Changing a minibinder against an SMI1/KNR4 family protein

The target was an SMI1/KNR4 family protein from Actinomycetes.

Target sequence: MTWHALVTGLYPDAEFGTPATPEALDAIRTALGQEVPEELAAFLTEVGGLAGPHGLDLVWPPERIVSDNLAFRRDRDFAELYMPFDALMFFGDGGNGDQFAYLRTRGGLADIFAWDHETDSRYLIAHNLRTYLTEHLAEHESGDWWEYDLRR

Starting binder: MFREIHVNADADPEDVFDAVEELREKLPGLIINLLRYKDDKGKPKYVIHYGDEDDEDVSDDDIEEIIEILEDNGIDDIELED

The predicted pose of the binder on its target:
Amino acid sequence: MTWHALVTGLYPDAEFGTPATPEALDAIRTALGQEVPEELAAFLTEVGGLAGPHGLDLVWPPERIVSDNLAFRRDRDFAELYMPFDALMFFGDGGNGDQFAYLRTRGGLADIFAWDHETDSRYLIAHNLRTYLTEHLAEHESGDWWEYDLRR
Amino acid sequence: MFREIHVNADADPEDVFDAVEELREKLPGLIINLLRYKDDKGKPKYVIHYGDEDDEDVSDDDIEEIIEILEDNGIDDIELED
């Protein structure tokens, strides 16, 4: 099943971006100093990004991944308030200021964390992009964006 | 069952994240969260919140490996919560 087919099966009115070029994916790797997870690279190559049901991006286009991650990592006020963001590659909005990121790994895992902007806590919410999309798109039928389960 | 390891506020955050990265690579059956708390004196601290993905008890061997990974990453002032 393609990424396009997965998303449109869950959210028929999905709005996608422009398929990413190899140069756009290279820009992420070069700017952030870390590999793009293979599934994210495949998603961006196929569809370029994904707008969510409420006008927030569930998957950012490559240019935003570069610009927003660099802004987070370099902000001096953030460095005084939050733990460093250098281990995270943010790629999506959760609403209310929370955001989603891949954890930096040596190439094997595609763990996705939610950054809780109010507490600065980082919660593991999915082991892969497919689960992230499935849970978030299914939850938008109820009007809820997403939740991570602290009762685990 | 989820459990907590409290890390001294003086720990280098980069070392803490390196440790979390290694924990996920070596112990993929565990959910690992990194929480930011304040201690009784209002000083910020890191809490590693961990539990078995299948909601089983975390083994003593896994707990010992978690501690070893933290120490190997330079995190040496840690407290296990009862």

All structures and binding changes here were computed, with nothing measured in the lab.

The first mutant was F2M/L34F/L35I. The binder's loop residue F2 touched target R152. On its second strand, L34 met target M83 and paired backbones with R122, while L35 lay against S121 and Y123. Introducing these changes was predicted to lower binding sharply. F34 kept the backbone bond but left M83, I35 left Y123, and M2 had no steady partner. Any of these losses could have mattered.

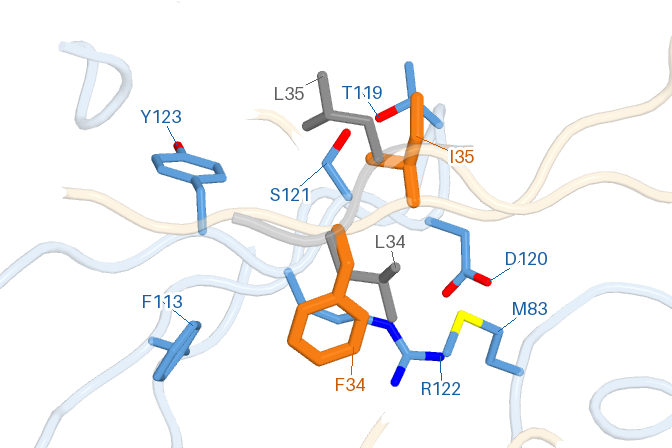
L34F and L35I near target M83, R122 and Y123, with old side chains gray, new ones orange and target residues blue. In every panel, a dashed line is a polar contact in that particular model; the text goes by what most predictions agree on, which may be fewer bonds.

Next came F2L/I31V/E53Q. Besides the F2 contact, this involved strand residue I31, against target L124, and loop residue E53, hydrogen-bonded to target H127. As a result of the changes, predicted affinity decreased. L2 lost R152, the shorter V31 only grazed L124, and Q53 lost the hydrogen bond, suggesting a general loosening.

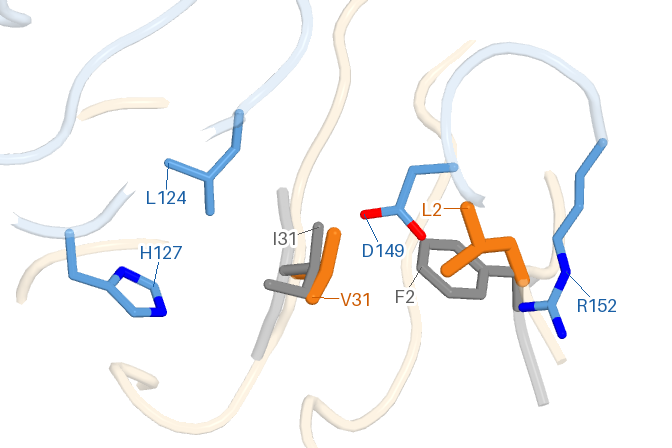
F2L and I31V with target L124, H127 and R152.

L30F enlarged a strand residue that just brushed target L124. With this mutant, binding was expected to increase, and it became the best design so far. F30 still only brushed L124, so its own contacts did not explain the gain, though binder F17 now reached target P84.

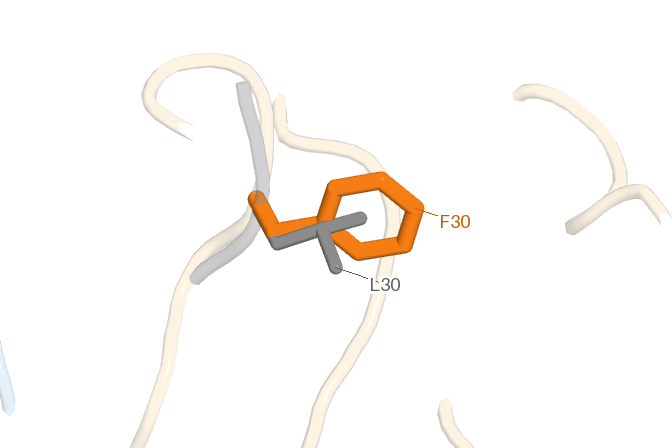
L30F on the binder, with no target residue close enough to draw.

E25D/R36V/E53D shortened three side chains. Helix residue E25 touched target L109 and hydrogen-bonded to the G107 backbone, strand residue R36 formed a salt bridge with target D120, and E53 held H127. When the changes were applied, predicted binding went far down. The binder shifted, neither aspartate found a steady partner, and V36 kept M83 but lost the salt bridge. Lost polar contacts were a plausible cause.

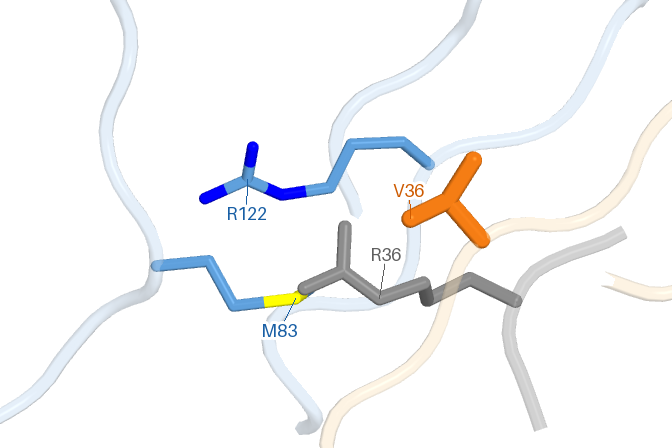
R36V with target M83 and R122, the old binder laid onto the new pose.

E25D was then tried alone, again at the contact with target G107 and L109. Introducing it lowered predicted binding greatly. D25 lost the hydrogen bond and hardly reached L109, while binder F17 and I31 also lost contacts. In this setting, aspartate seemed too short.

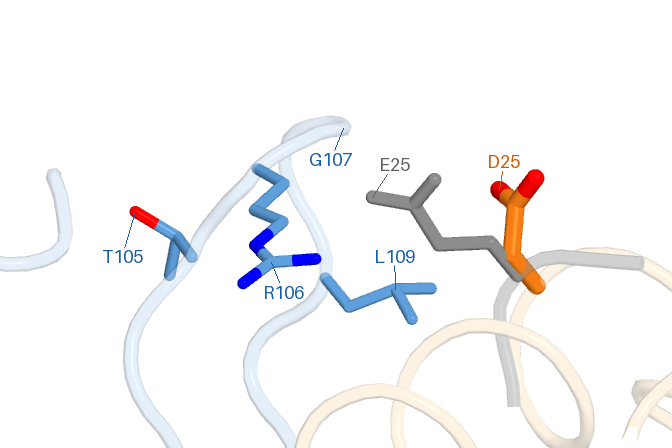
E25D beside target T105, R106, G107 and L109.

R24V/E25D/L35I combined two earlier changes with one at helix residue R24, which had a salt bridge to target D111, a hydrogen bond to H127 and contact with L124. As a result, predicted affinity increased, and this mutant was carried forward, with F30, as the best design so far. The binder shifted: V24 nestled against target L103, D111, F113 and L124, and F17 gained L88 and L103. I35 kept Y123, while D25 made only glancing contacts. A small hydrophobic residue may have let the helix settle onto this largely nonpolar patch, making D25 tolerable, but no mutant isolated R24V.

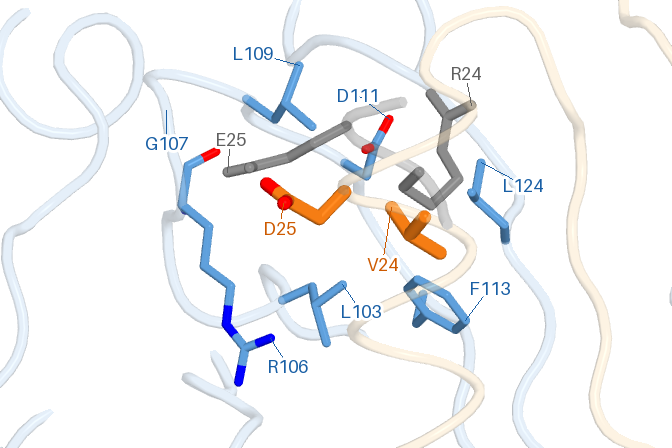
R24V and E25D with target L103, L109, D111, F113 and L124.

E14A trimmed a helix residue resting on target P84. For this mutant, binding was expected to stay level with the best design so far, and it was not kept. A14 still touched P84, so the acidic group appeared dispensable.

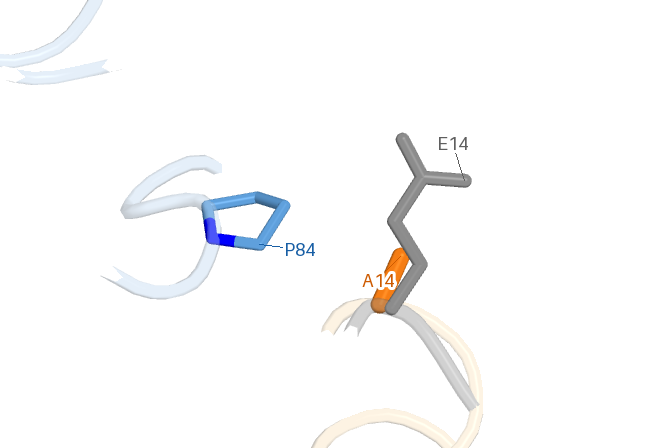
E14A beside target P84.

In E21F/F30V/L34F, helix residue E21 had formed salt bridges with target R104 and R106, F30 had skimmed L124 and H127, and L34 had met M83 and R122. With these changes applied, predicted binding fell steeply. The binder could not be placed reliably, so the cause stayed unclear, although L34F had also appeared in the first mutant.

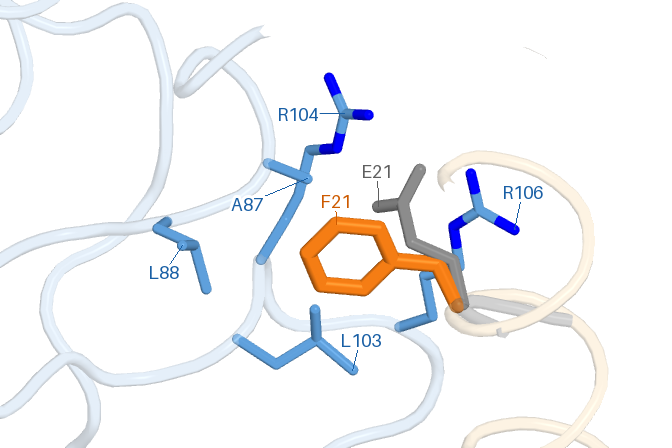
E21F near target L103, R104 and R106, laid onto the earlier design's pose.

R36A removed an arginine that now lay against target D120 and hydrogen-bonded to the backbones of L81 and T119. Introducing it was predicted to weaken binding severely, and no dependable pose emerged. Alanine has neither the reach nor the side-chain donors for those bonds, which probably anchored this end of the strand.

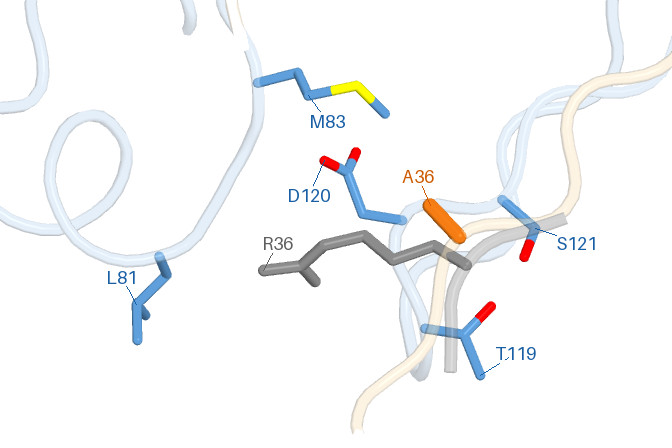
R36A near target L81, T119 and D120, laid onto the earlier design's pose.

L34Q put a polar side chain where leucine met target M83 and paired backbones with R122. As a result, predicted affinity dropped a long way. The binder moved, and Q34 lost both contacts, instead hydrogen-bonding to S121 and touching Y123. Since phenylalanine had also left M83, both the shape and the oiliness of leucine may have mattered.

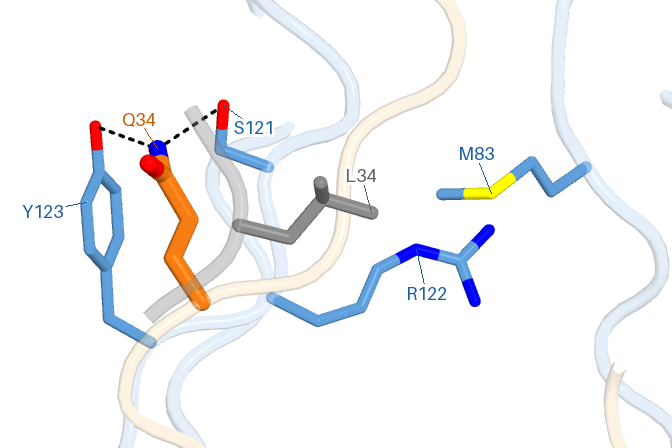
L34Q with target M83, S121, R122 and Y123.

V20L/K26E/N33F changed helix residues V20, against target F113, and K26, which had no steady partner, plus strand residue N33, which touched Y123 and hydrogen-bonded to the L124 backbone. This mutant was expected to bind far less well. In a shifted pose, L20 kept F113 and E26 stayed free. F33 reached target Y148 and L150 but lost the hydrogen bond, and binder E21 came near the like-charged target D111. The new nonpolar contacts apparently could not compensate.

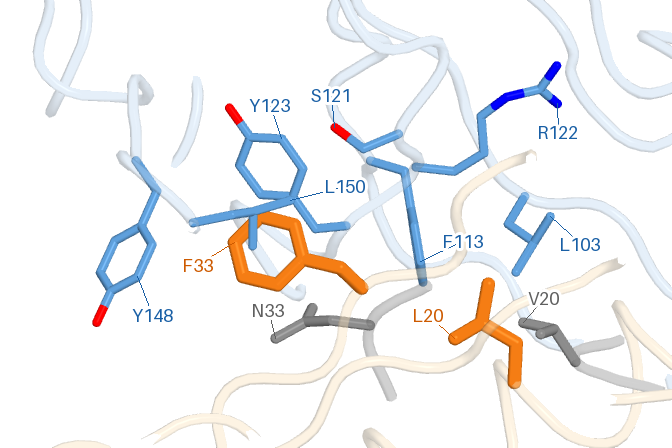
N33F and V20L with target F113, Y123, Y148 and L150.

P13T/V24K/R36G altered a helix proline grazing target M83, the valine in the L103 and F113 patch, and the arginine bonded to L81 and T119. When it was applied, modelled binding went far down, with no trustworthy placement. Losing R36 might have sufficed, leaving the effect of K24 unknown.

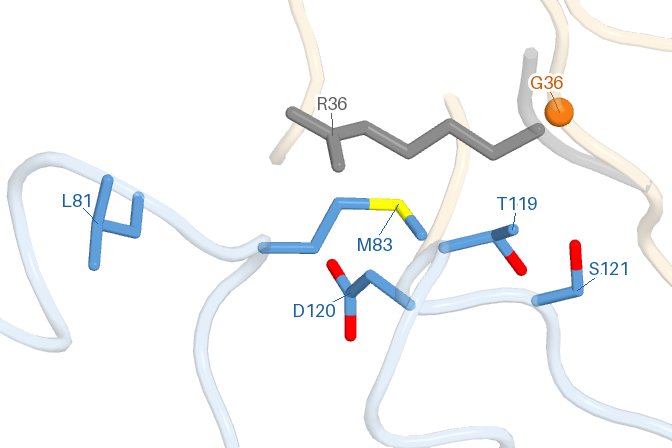
R36G near target L81, T119 and D120, laid onto the earlier design's pose.

P13L/V20Q/Y46F changed P13 and third-strand Y46, both by target M83, and V20, against F113. Introducing it was predicted to cut binding heavily. The complex was too uncertain to read contacts from, and no single change could be blamed.

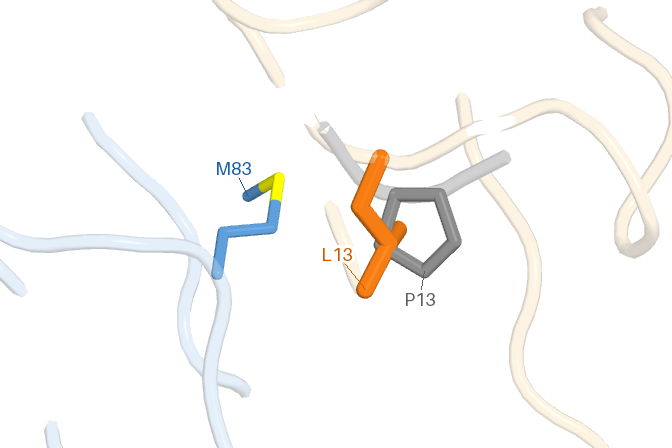
P13L near target M83.

F17H/V20A/E21I reworked the helix face. F17 had touched target A87, L88, L103 and R122, V20 had met F113, and E21 had bridged to R104 and R106. Predicted affinity held, and the mutant was not adopted. H17 met M83 and P84 and hydrogen-bonded to R122, A20 lost F113, and I21 kept L103. New hydrogen bonds from binder D25 to target T105 and G107 may have offset the losses.

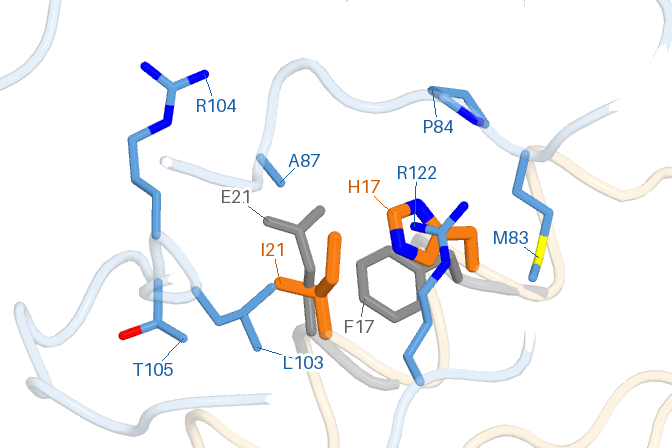
F17H and E21I with target M83, P84, L103, R104 and R122.

E14Q removed the charge beside target P84. Binding was expected to stay about level, so the best design so far stood. Q14 kept the contact, again suggesting that charge mattered little here.

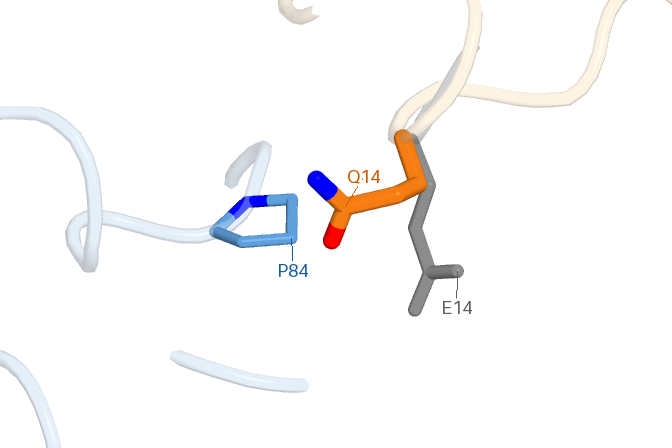
E14Q beside target P84.

E21K reversed the charge facing target R104 and R106. With it applied, predicted binding stayed roughly flat, and E21 was retained. K21 lost the salt bridges but still touched A87 and L103, while binder D25 gained a hydrogen bond to T105. As with isoleucine, nonpolar contact may have been enough.

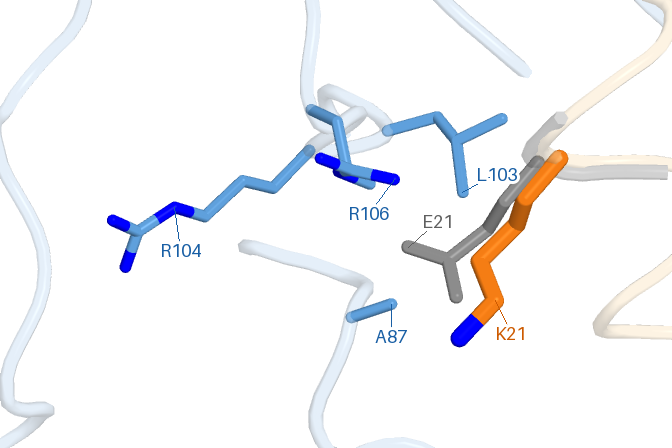
E21K with target A87, L103, R104 and R106.

F30L restored leucine where phenylalanine skimmed target L124 and H127. Introducing it was predicted to leave binding intact, and it was not kept. L30 still brushed L124, so the ring's earlier advantage seemed to depend on the rest of the design.

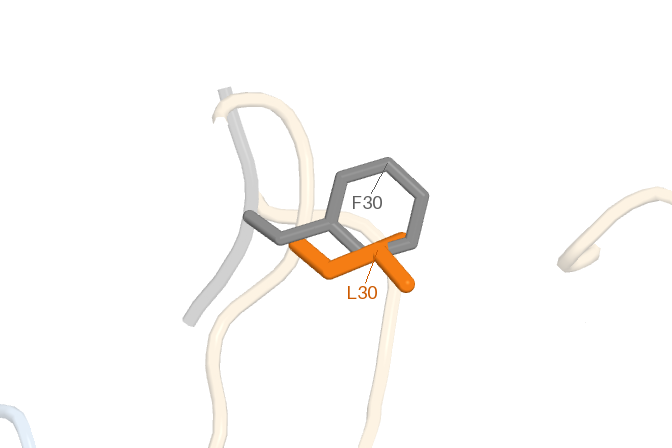
F30L on the binder, with no target residue near enough to show.

The best design overall carried R24V/E25D/L30F/L35I. It had a confidently modelled interface and was predicted to bind far better than the start.

Final binder: MFREIHVNADADPEDVFDAVEELVDKLPGFIINLIRYKDDKGKPKYVIHYGDEDDEDVSDDDIEEIIEILEDNGIDDIELED

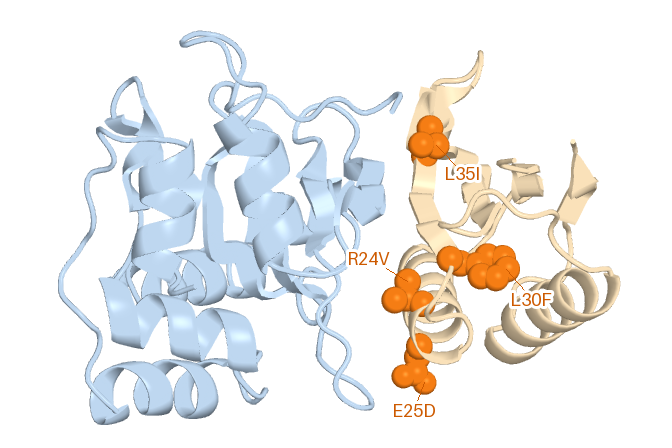
The final complex, with the target pale blue, the binder pale orange and side chains that differ from the start as orange spheres.

The predictions favored a binder strand paired with target R122 to L124, with a helix alongside. The clearest preferences were for binder L34, a hydrophobic fit against target M83, and R36, a long hydrogen-bond donor reaching the L81 and T119 backbones. Making the former polar or cutting back the latter was predicted to be very costly. Keeping N33 for its hydrogen bond, and avoiding bulk at 33 and 34, also looked prudent, though that evidence came from combined changes.

On the helix, the favored design placed a small hydrophobic residue at 24 against target L103, F113 and L124, with an aromatic residue at 17 nearby. Positions 14 and 21 tolerated losing their negative charge, and 30 ultimately accepted leucine or phenylalanine. Shortening E25 on its own was disfavored: aspartate appeared in a predicted improvement only alongside V24 and I35.